Engineer: The target is a response regulator receiver domain-containing protein from Citreimonas salinaria, possibly just one domain of it, and the binder is a nanobody.

Target sequence: MRNVGTTSVLILDDEVIVALDLAQTVEDAGFSVSGPFHAAAPALQAIEQAPPRAAILDVNLGGQKTSRDVAALLSDMDVPFIFLTGYDVSGSDVLEAFPAVERVSKPVDMVGLIGWVQKTVVR

Starting nanobody: QVQLQESGGGLVQAGGSLRLSCAASGRTSGLRIMGWFRQAPGKEREFVAAVRMSSGRTYNADSVKGRFTISRDNAKNTVSLQMNSLKPEDTAVYYCAAYAVSSRDGRGSTYWGQGTQVTVSS

Folding the sequences together gives this model.
Amino acid sequence: MRNVGTTSVLILDDEVIVALDLAQTVEDAGFSVSGPFHAAAPALQAIEQAPPRAAILDVNLGGQKTSRDVAALLSDMDVPFIFLTGYDVSGSDVLEAFPAVERVSKPVDMVGLIGWVQKTVVR
Amino acid sequence: QVQLQESGGGLVQAGGSLRLSCAASGRTSGLRIMGWFRQAPGKEREFVAAVRMSSGRTYNADSVKGRFTISRDNAKNTVSLQMNSLKPEDTAVYYCAAYAVSSRDGRGSTYWGQGTQVTVSS
């Protein structure tokens, strides 16, 4: 059974416009959004205070920063998540650390991403 | 694709106001978000404000909250940025940005204007 309005999907992406569009798309599908966050630290704080039901994580967060620590925390808490991957290969060690985690390349296929959210959260 | 035309930049004294406009043309059926970024000399481009074209919901950077207001006109695919209580640190090139999603494959792209200079003198 879908728990619309109380189900939180965390969004982490340093590209502000992309993050806002992801948030709109998730909300239009009937889910609440945690964030969107543009850096790892506020995302980690939010997760510790209230774990989300699922998360969408950009691998690269600008500069040399990645979402590795956020992914590790979510994994420890058994919260499912999906990676967004860019053209840049600088996040390959993060992806190798989480080989079973599903990935969506940028530019994001929103139909596919929402399908994953719906399947993941409703279970 | 999407072409963006900015207007309204200029020179203004601290405490003054300016209004920027940006009109989108071309393949505008997939427009979802329009907004403004700025880049000061020697700094990275930073987010200023954005609006969701479907709902009118707005988002502002903390540095401009309470001073800048973004608004949209869906009939004209135009957004405006009202900038009040301007400070010297608001001096920058302001860029219009638009995010559009292709109806063909559902993928999105960000488009950028040429930029308009805003200069706030003390």

What is the site like?

Analyst: The structures and outcomes here all come from computation, and none is an experimental measurement. Numbering runs sequentially along each chain, without an antibody scheme. The site centres on a helical stretch of the target, with hydrophobic Val16, Ile17 and Leu20 followed by polar Gln24 and Thr25 and acidic Asp21, Glu27 and Asp28. Target Pro107 lies in a nearby loop.

Engineer: How does Arg32Met + Asp105Asn affect the bound state?

Analyst: It is predicted to be destabilised, with no reliable pose. In CDR1, binder Arg32 forms a salt bridge with target Asp21 and a hydrogen bond with target Thr25, and methionine can replace neither. Binder Asp105 in CDR3 has no stable contact, so the arginine is the likelier cause.

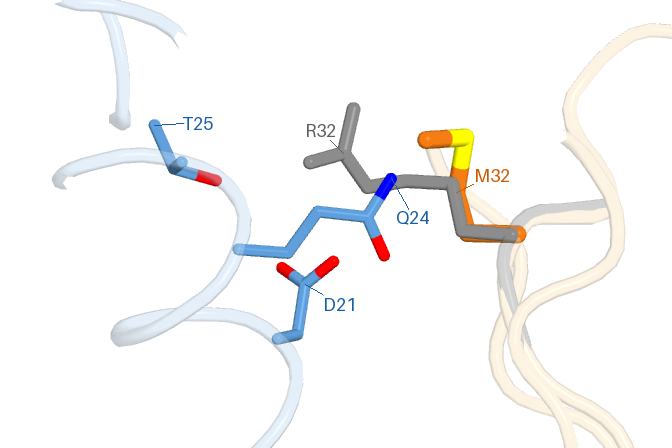
Arg32Met overlaid on the earlier pose near target Asp21, Gln24 and Thr25, with the old side chain gray, the new one orange and target residues blue. Each close-up shows one of several predicted models, with close polar atoms joined by dashes; the description keeps to bonds found in a majority of the models.

Engineer: Does Ala50Gly + Tyr59Phe make it a weaker binder?

Analyst: Yes, weaker in the prediction. Both positions are in CDR2. Glycine gives up the alanine's faint contact with target Leu20, while phenylalanine still rests against that leucine. Either the missing methyl or the missing hydroxyl could be responsible.

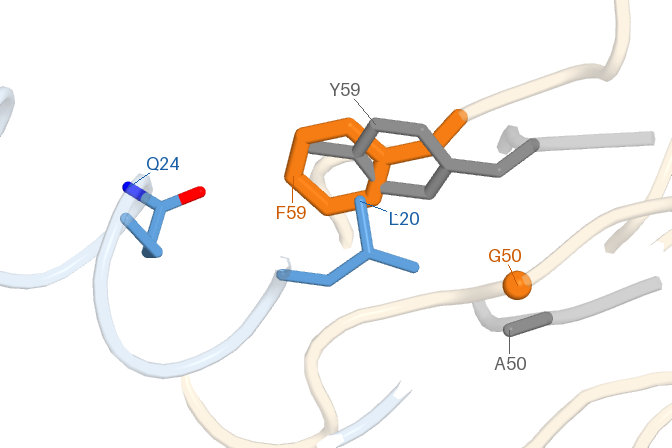
Ala50Gly + Tyr59Phe beside target Leu20 and Gln24.

Engineer: Suppose Ser54Asp + Ala97Pro goes in. What happens to binding?

Analyst: Predicted binding stays about where it is. In CDR2, binder position 54 goes from grazing target Gln24 to hydrogen bonding with it, but puts a negative charge near target Asp28. In CDR3, the proline sits more firmly against target Ile17 than alanine does. Gains and repulsion may cancel, and the starting design remains the running best.

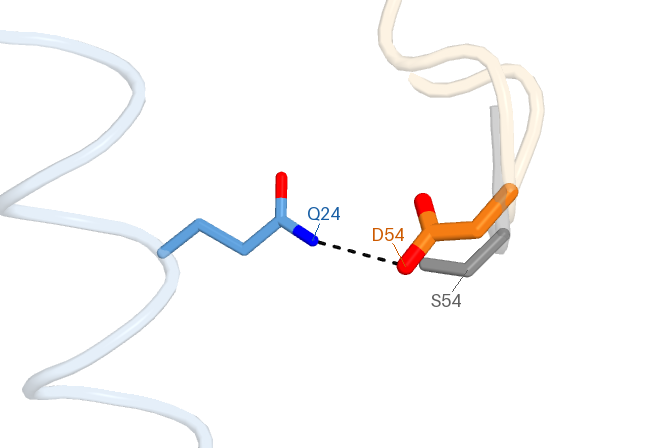
Ser54Asp beside target Gln24.

Engineer: Where does Ile33Leu + Arg52Tyr + Arg107Leu + Gly108Asp rank against the running best?

Analyst: About level in predicted binding, so it is not kept. In CDR1, leucine covers target Ile17, Leu20 and Asp21 just as isoleucine does. In CDR2, binder Tyr52 loses the arginine's salt bridge to target Glu27 and hydrogen bond to target Gln24. It still lies against that glutamine, and adds packing and a backbone hydrogen bond at target Leu20, which may compensate. Both CDR3 positions meet target Pro107 much as before.

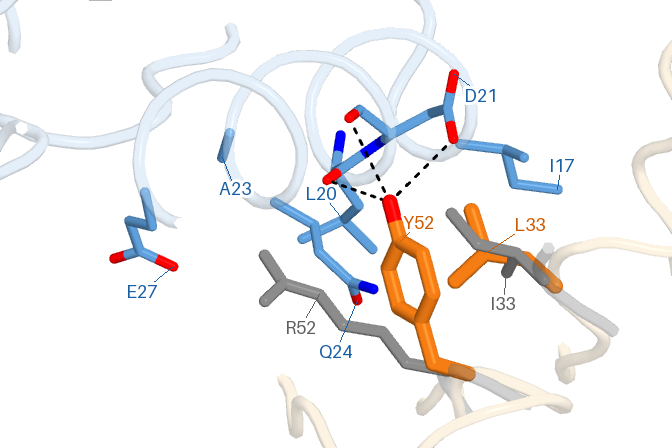
Ile33Leu + Arg52Tyr among target Ile17, Leu20, Asp21, Gln24 and Glu27.

Engineer: Does Arg32Gly + Gly108Gln weaken or strengthen the grip?

Analyst: It weakens the modelled grip, leaving no dependable pose. Binder Gly108 only brushes target Pro107, whereas removing binder Arg32 again removes the links to target Asp21 and Thr25. That is the more plausible cause.

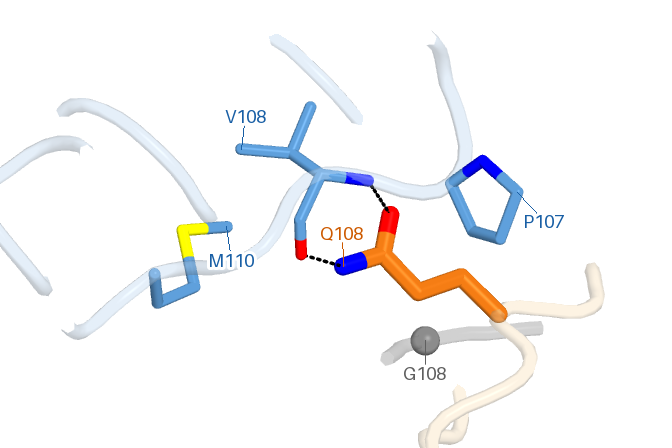
Gly108Gln near target Pro107, Val108 and Met110.

Engineer: Characterise the outcome of Tyr59Ile + Ala97Leu + Asp105Glu + Gly106Ala.

Analyst: Predicted binding is impaired. Binder Ile59 still meets target Leu20, and binder Leu97 makes fuller contact with target Ile17. Binder position 105 stays unengaged, and 106 shifts its light touch from target Val108 to Pro107. These contacts don't explain the decline, though binder Tyr59 is again replaced.

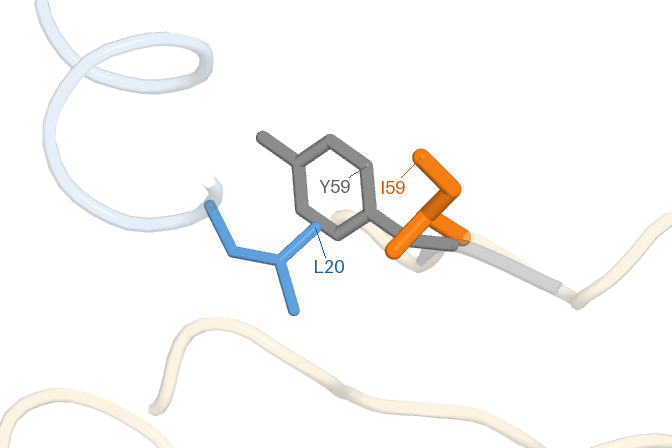
Tyr59Ile beside target Leu20, with the old binder overlaid on the new pose.

Engineer: What does Tyr59Val + Tyr99Phe do to the bound state?

Analyst: It is computed to be less stable. Valine keeps the contact with target Leu20, and in CDR3 phenylalanine keeps the tyrosine's contacts with target Ile17 and Asp21, so no lost partner accounts for it. Phenylalanine, isoleucine and valine at binder position 59 now all appear in poorer variants, suggesting that the whole tyrosine matters.

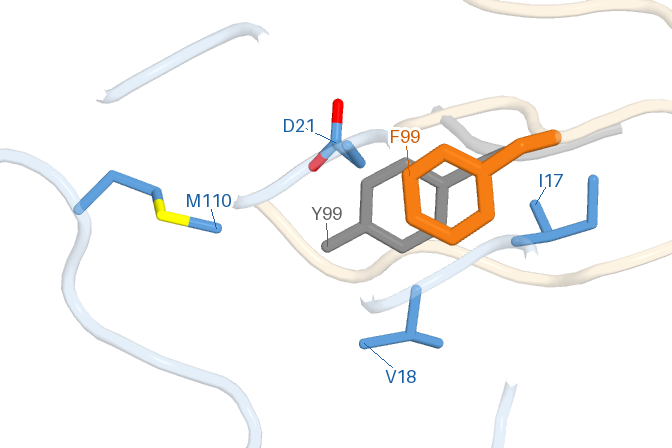
Tyr99Phe among target Ile17, Val18, Asp21 and Met110.

Engineer: Is the binder weaker with Arg32Met + Arg52Thr + Arg107Phe?

Analyst: Yes, far weaker by prediction, and no pose is trustworthy. The edits remove the arginines that pair with target Asp21 and Glu27, along with the one lying against target Pro107. Stripping so much positive charge probably suits this acidic site badly.

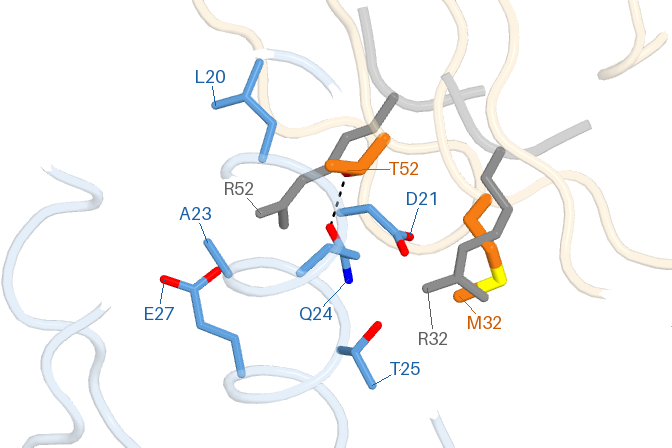
Arg32Met + Arg52Thr near target Asp21, Gln24, Thr25 and Glu27.

Engineer: What happens to binding with Tyr99Asn + Arg107Ser + Thr110Ile?

Analyst: Predicted binding increases, and this becomes the running best. Binder Asn99 still lies against target Ile17, but its amide now hydrogen bonds to target Asp21, where the tyrosine only packed. Binder Ser107 keeps just a light contact with target Pro107, and binder Ile110 grazes target Val18 as well as Ile17. The hydrogen bond is an attractive explanation, but these CDR3 edits arrive together.

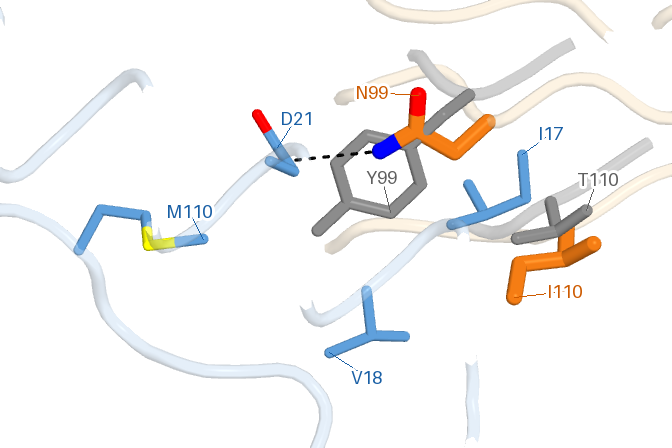
Tyr99Asn + Thr110Ile among target Ile17, Val18, Asp21 and Met110.

Engineer: How does Ile33Val + Thr58Val rank against the running best?

Analyst: Below it in predicted binding. The shorter binder Val33 keeps target Ile17 and Asp21 but no longer reaches Leu20. Binder position 58 in CDR2 has no lasting contact either way. Binder Arg52 also loses a salt bridge it makes with target Asp28 in the running best, and both losses may contribute.

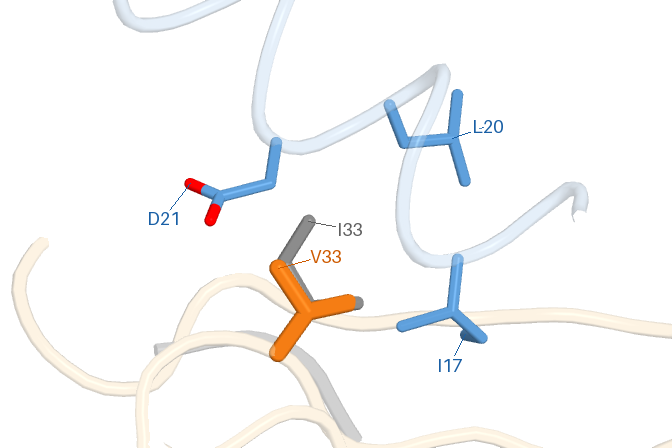
Ile33Val beside target Ile17, Leu20 and Asp21.

Engineer: Does Ile33Met + Ser109Asp loosen or tighten the grip?

Analyst: It tightens the predicted grip, and both edits are carried forward. Methionine spans target Ile17, Leu20 and Asp21 as isoleucine does, and its flexible chain may fit them more easily. In CDR3, binder Asp109 rests on target Pro107, where serine has no stable contact. The pose also shifts, and binder Arg57 in CDR2 gains a hydrogen bond to target Gln24, so neither edit can take sole credit.

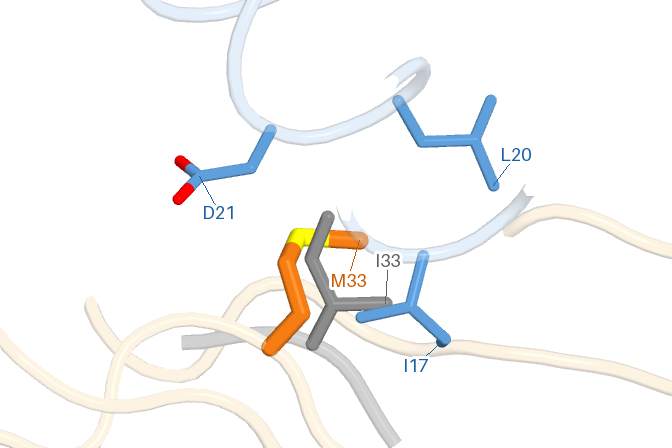
Ile33Met beside target Ile17, Leu20 and Asp21.

Engineer: Describe the outcome of Arg32Lys + Ala50Gly + Tyr59Phe + Asn99Asp.

Analyst: Predicted binding is severely impaired, with no convincing pose. Lysine keeps the charge but may not link target Asp21 and Thr25 as arginine's branched tip does. Binder Asp99 replaces a hydrogen bond donor to target Asp21 with a like charge. Binder Phe59 lacks the hydroxyl, and the tyrosine now hydrogen bonds to target Gln24. Glycine also removes a methyl grazing target Ile17 and Leu20. Any of these could contribute.

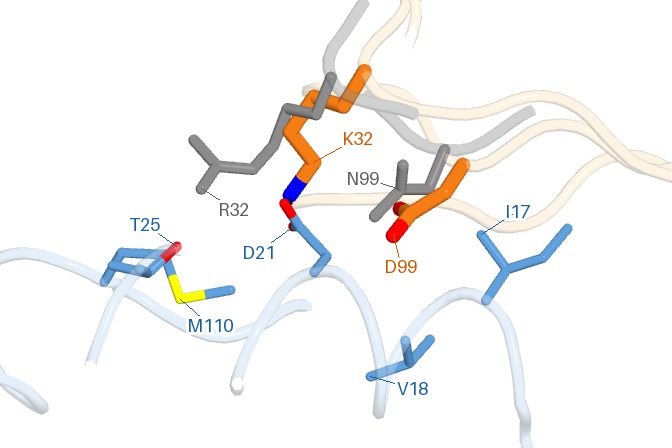
Arg32Lys + Asn99Asp near target Ile17, Asp21 and Thr25.

Engineer: What is the impact of Ala100Gly + Gly106Ser on the bound state?

Analyst: It is essentially unaltered in the prediction, so the running best stands. In CDR3, binder position 100 makes no stable contact before or after, and 106 merely swaps a glancing contact with target Tyr87 for one with target Pro107.

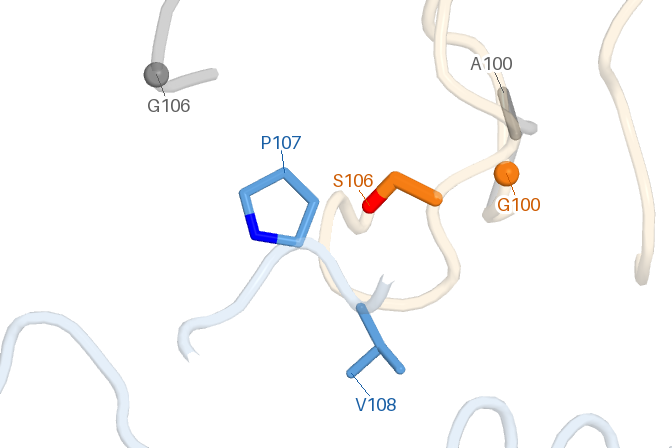
Ala100Gly + Gly106Ser near target Pro107 and Val108, with the old binder overlaid on the new pose.

Engineer: Does Leu31Ile + Met33Ile + Asn99Tyr + Asp109Ser make the binder weaker?

Analyst: Yes, much weaker as modelled. Binder position 31 in CDR1 has no steady contact, and the other edits restore starting residues. Position 33 keeps its partners, but 99 loses its hydrogen bond to target Asp21 and 109 leaves target Pro107. The pose shifts: framework Phe37 and Phe47 lose target Val16 and Leu20 respectively, and binder Arg57 loses its hydrogen bond to target Gln24. The replaced residues probably help seat the whole nanobody.

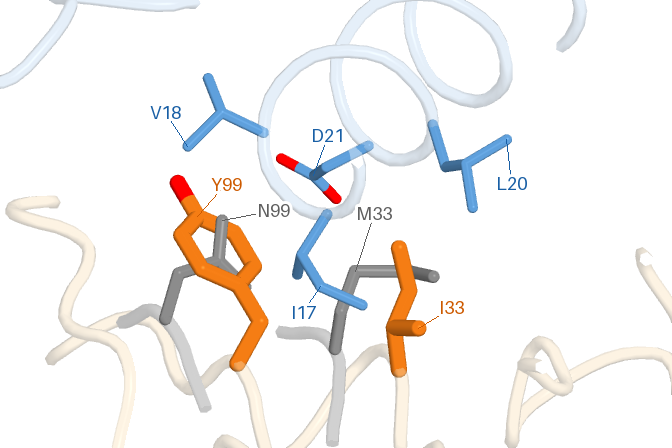
Met33Ile + Asn99Tyr among target Ile17, Val18, Leu20 and Asp21.

Engineer: If Arg32His + Arg52Lys + Tyr59Ser goes in, what happens to binding?

Analyst: Predicted binding decreases. Binder His32 hydrogen bonds to target Asp21 and touches target Met110, but lacks the arginine's salt bridge and its bond to target Thr25. Binder Lys52 takes over both roles, leaving target Asp28 to binder Arg57. Binder Ser59 still meets target Leu20, yet both it and Arg57 lose hydrogen bonds to target Gln24. The charges find new partners, but apparently in a poorer network.

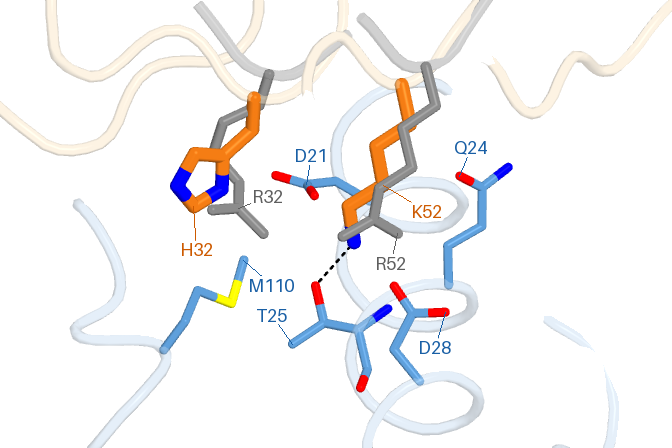
Arg32His + Arg52Lys among target Asp21, Gln24, Thr25, Asp28 and Met110.

Engineer: Where does Gly30Asn + Val101Gly + Arg104Ser + Gly106Ser rank against the running best?

Analyst: Above it in predicted binding, so it takes over. The edited residues do little directly. Binder positions 30 in CDR1 and 104 in CDR3 stay unengaged, 101 begins to graze target Pro107, and 106 moves its light contact from target Tyr87 to Val108 and Met110. However, binder Asp105 gains a backbone-to-backbone hydrogen bond with target Met110 and packs against target Val111, while binder Ser107 hydrogen bonds to target Asp21. CDR3 seems to settle differently. Gly106Ser also appears in a level variant, so it probably isn't sufficient alone.

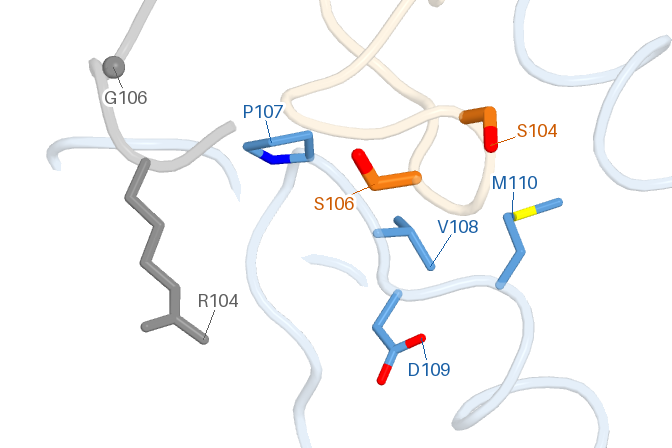
Arg104Ser + Gly106Ser near target Pro107, Val108, Asp109 and Met110, with the old binder overlaid on the new pose.

Engineer: Which design is best overall?

Analyst: That last variant, which is predicted to bind far better than the start and has a confidently modelled interface. It carries Gly30Asn + Ile33Met + Tyr99Asn + Val101Gly + Arg104Ser + Gly106Ser + Arg107Ser + Ser109Asp + Thr110Ile.

Final sequence: QVQLQESGGGLVQAGGSLRLSCAASGRTSNLRMMGWFRQAPGKEREFVAAVRMSSGRTYNADSVKGRFTISRDNAKNTVSLQMNSLKPEDTAVYYCAANAGSSSDSSGDIYWGQGTQVTVSS

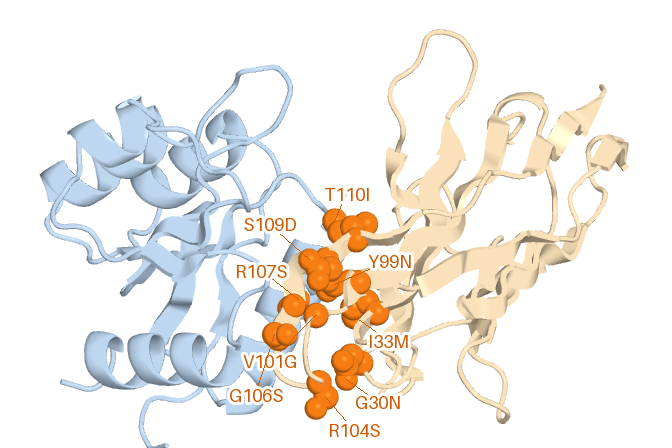
The whole final complex, with the target pale blue, the binder pale orange and the side chains that differ from the start as orange spheres.

Engineer: So what does this target want from a binder?

Analyst: The predictions favor hydrophobic cover for target Val16, Ile17 and Leu20, supplied by binder Met33, Phe37, Phe47 and Tyr59, with binder Ile110 against target Glu15, Ile17 and Val18. Target Asp21 suits positive charge and hydrogen bond donors, here binder Arg32, Asn99 and Ser107. Binder Arg52 and Arg57 pair with target Asp28 and Glu27 respectively, while binder Arg57 and Tyr59 hydrogen bond to target Gln24.

They also favor a CDR3 that lies along the target's loop, with backbone hydrogen bonds from binder Asp105 to target Met110 and from binder Ser107 to target Val108. Binder Asp109 adds a hydrogen bond to target Tyr87 and rests on target Pro107.

They disfavor replacing binder Arg32 or Tyr59, shortening position 33 to valine, and placing an acid at position 99 beside target Asp21. No edit is tested alone, so the firmest of these warnings are the recurring ones, at binder Arg32 and Tyr59.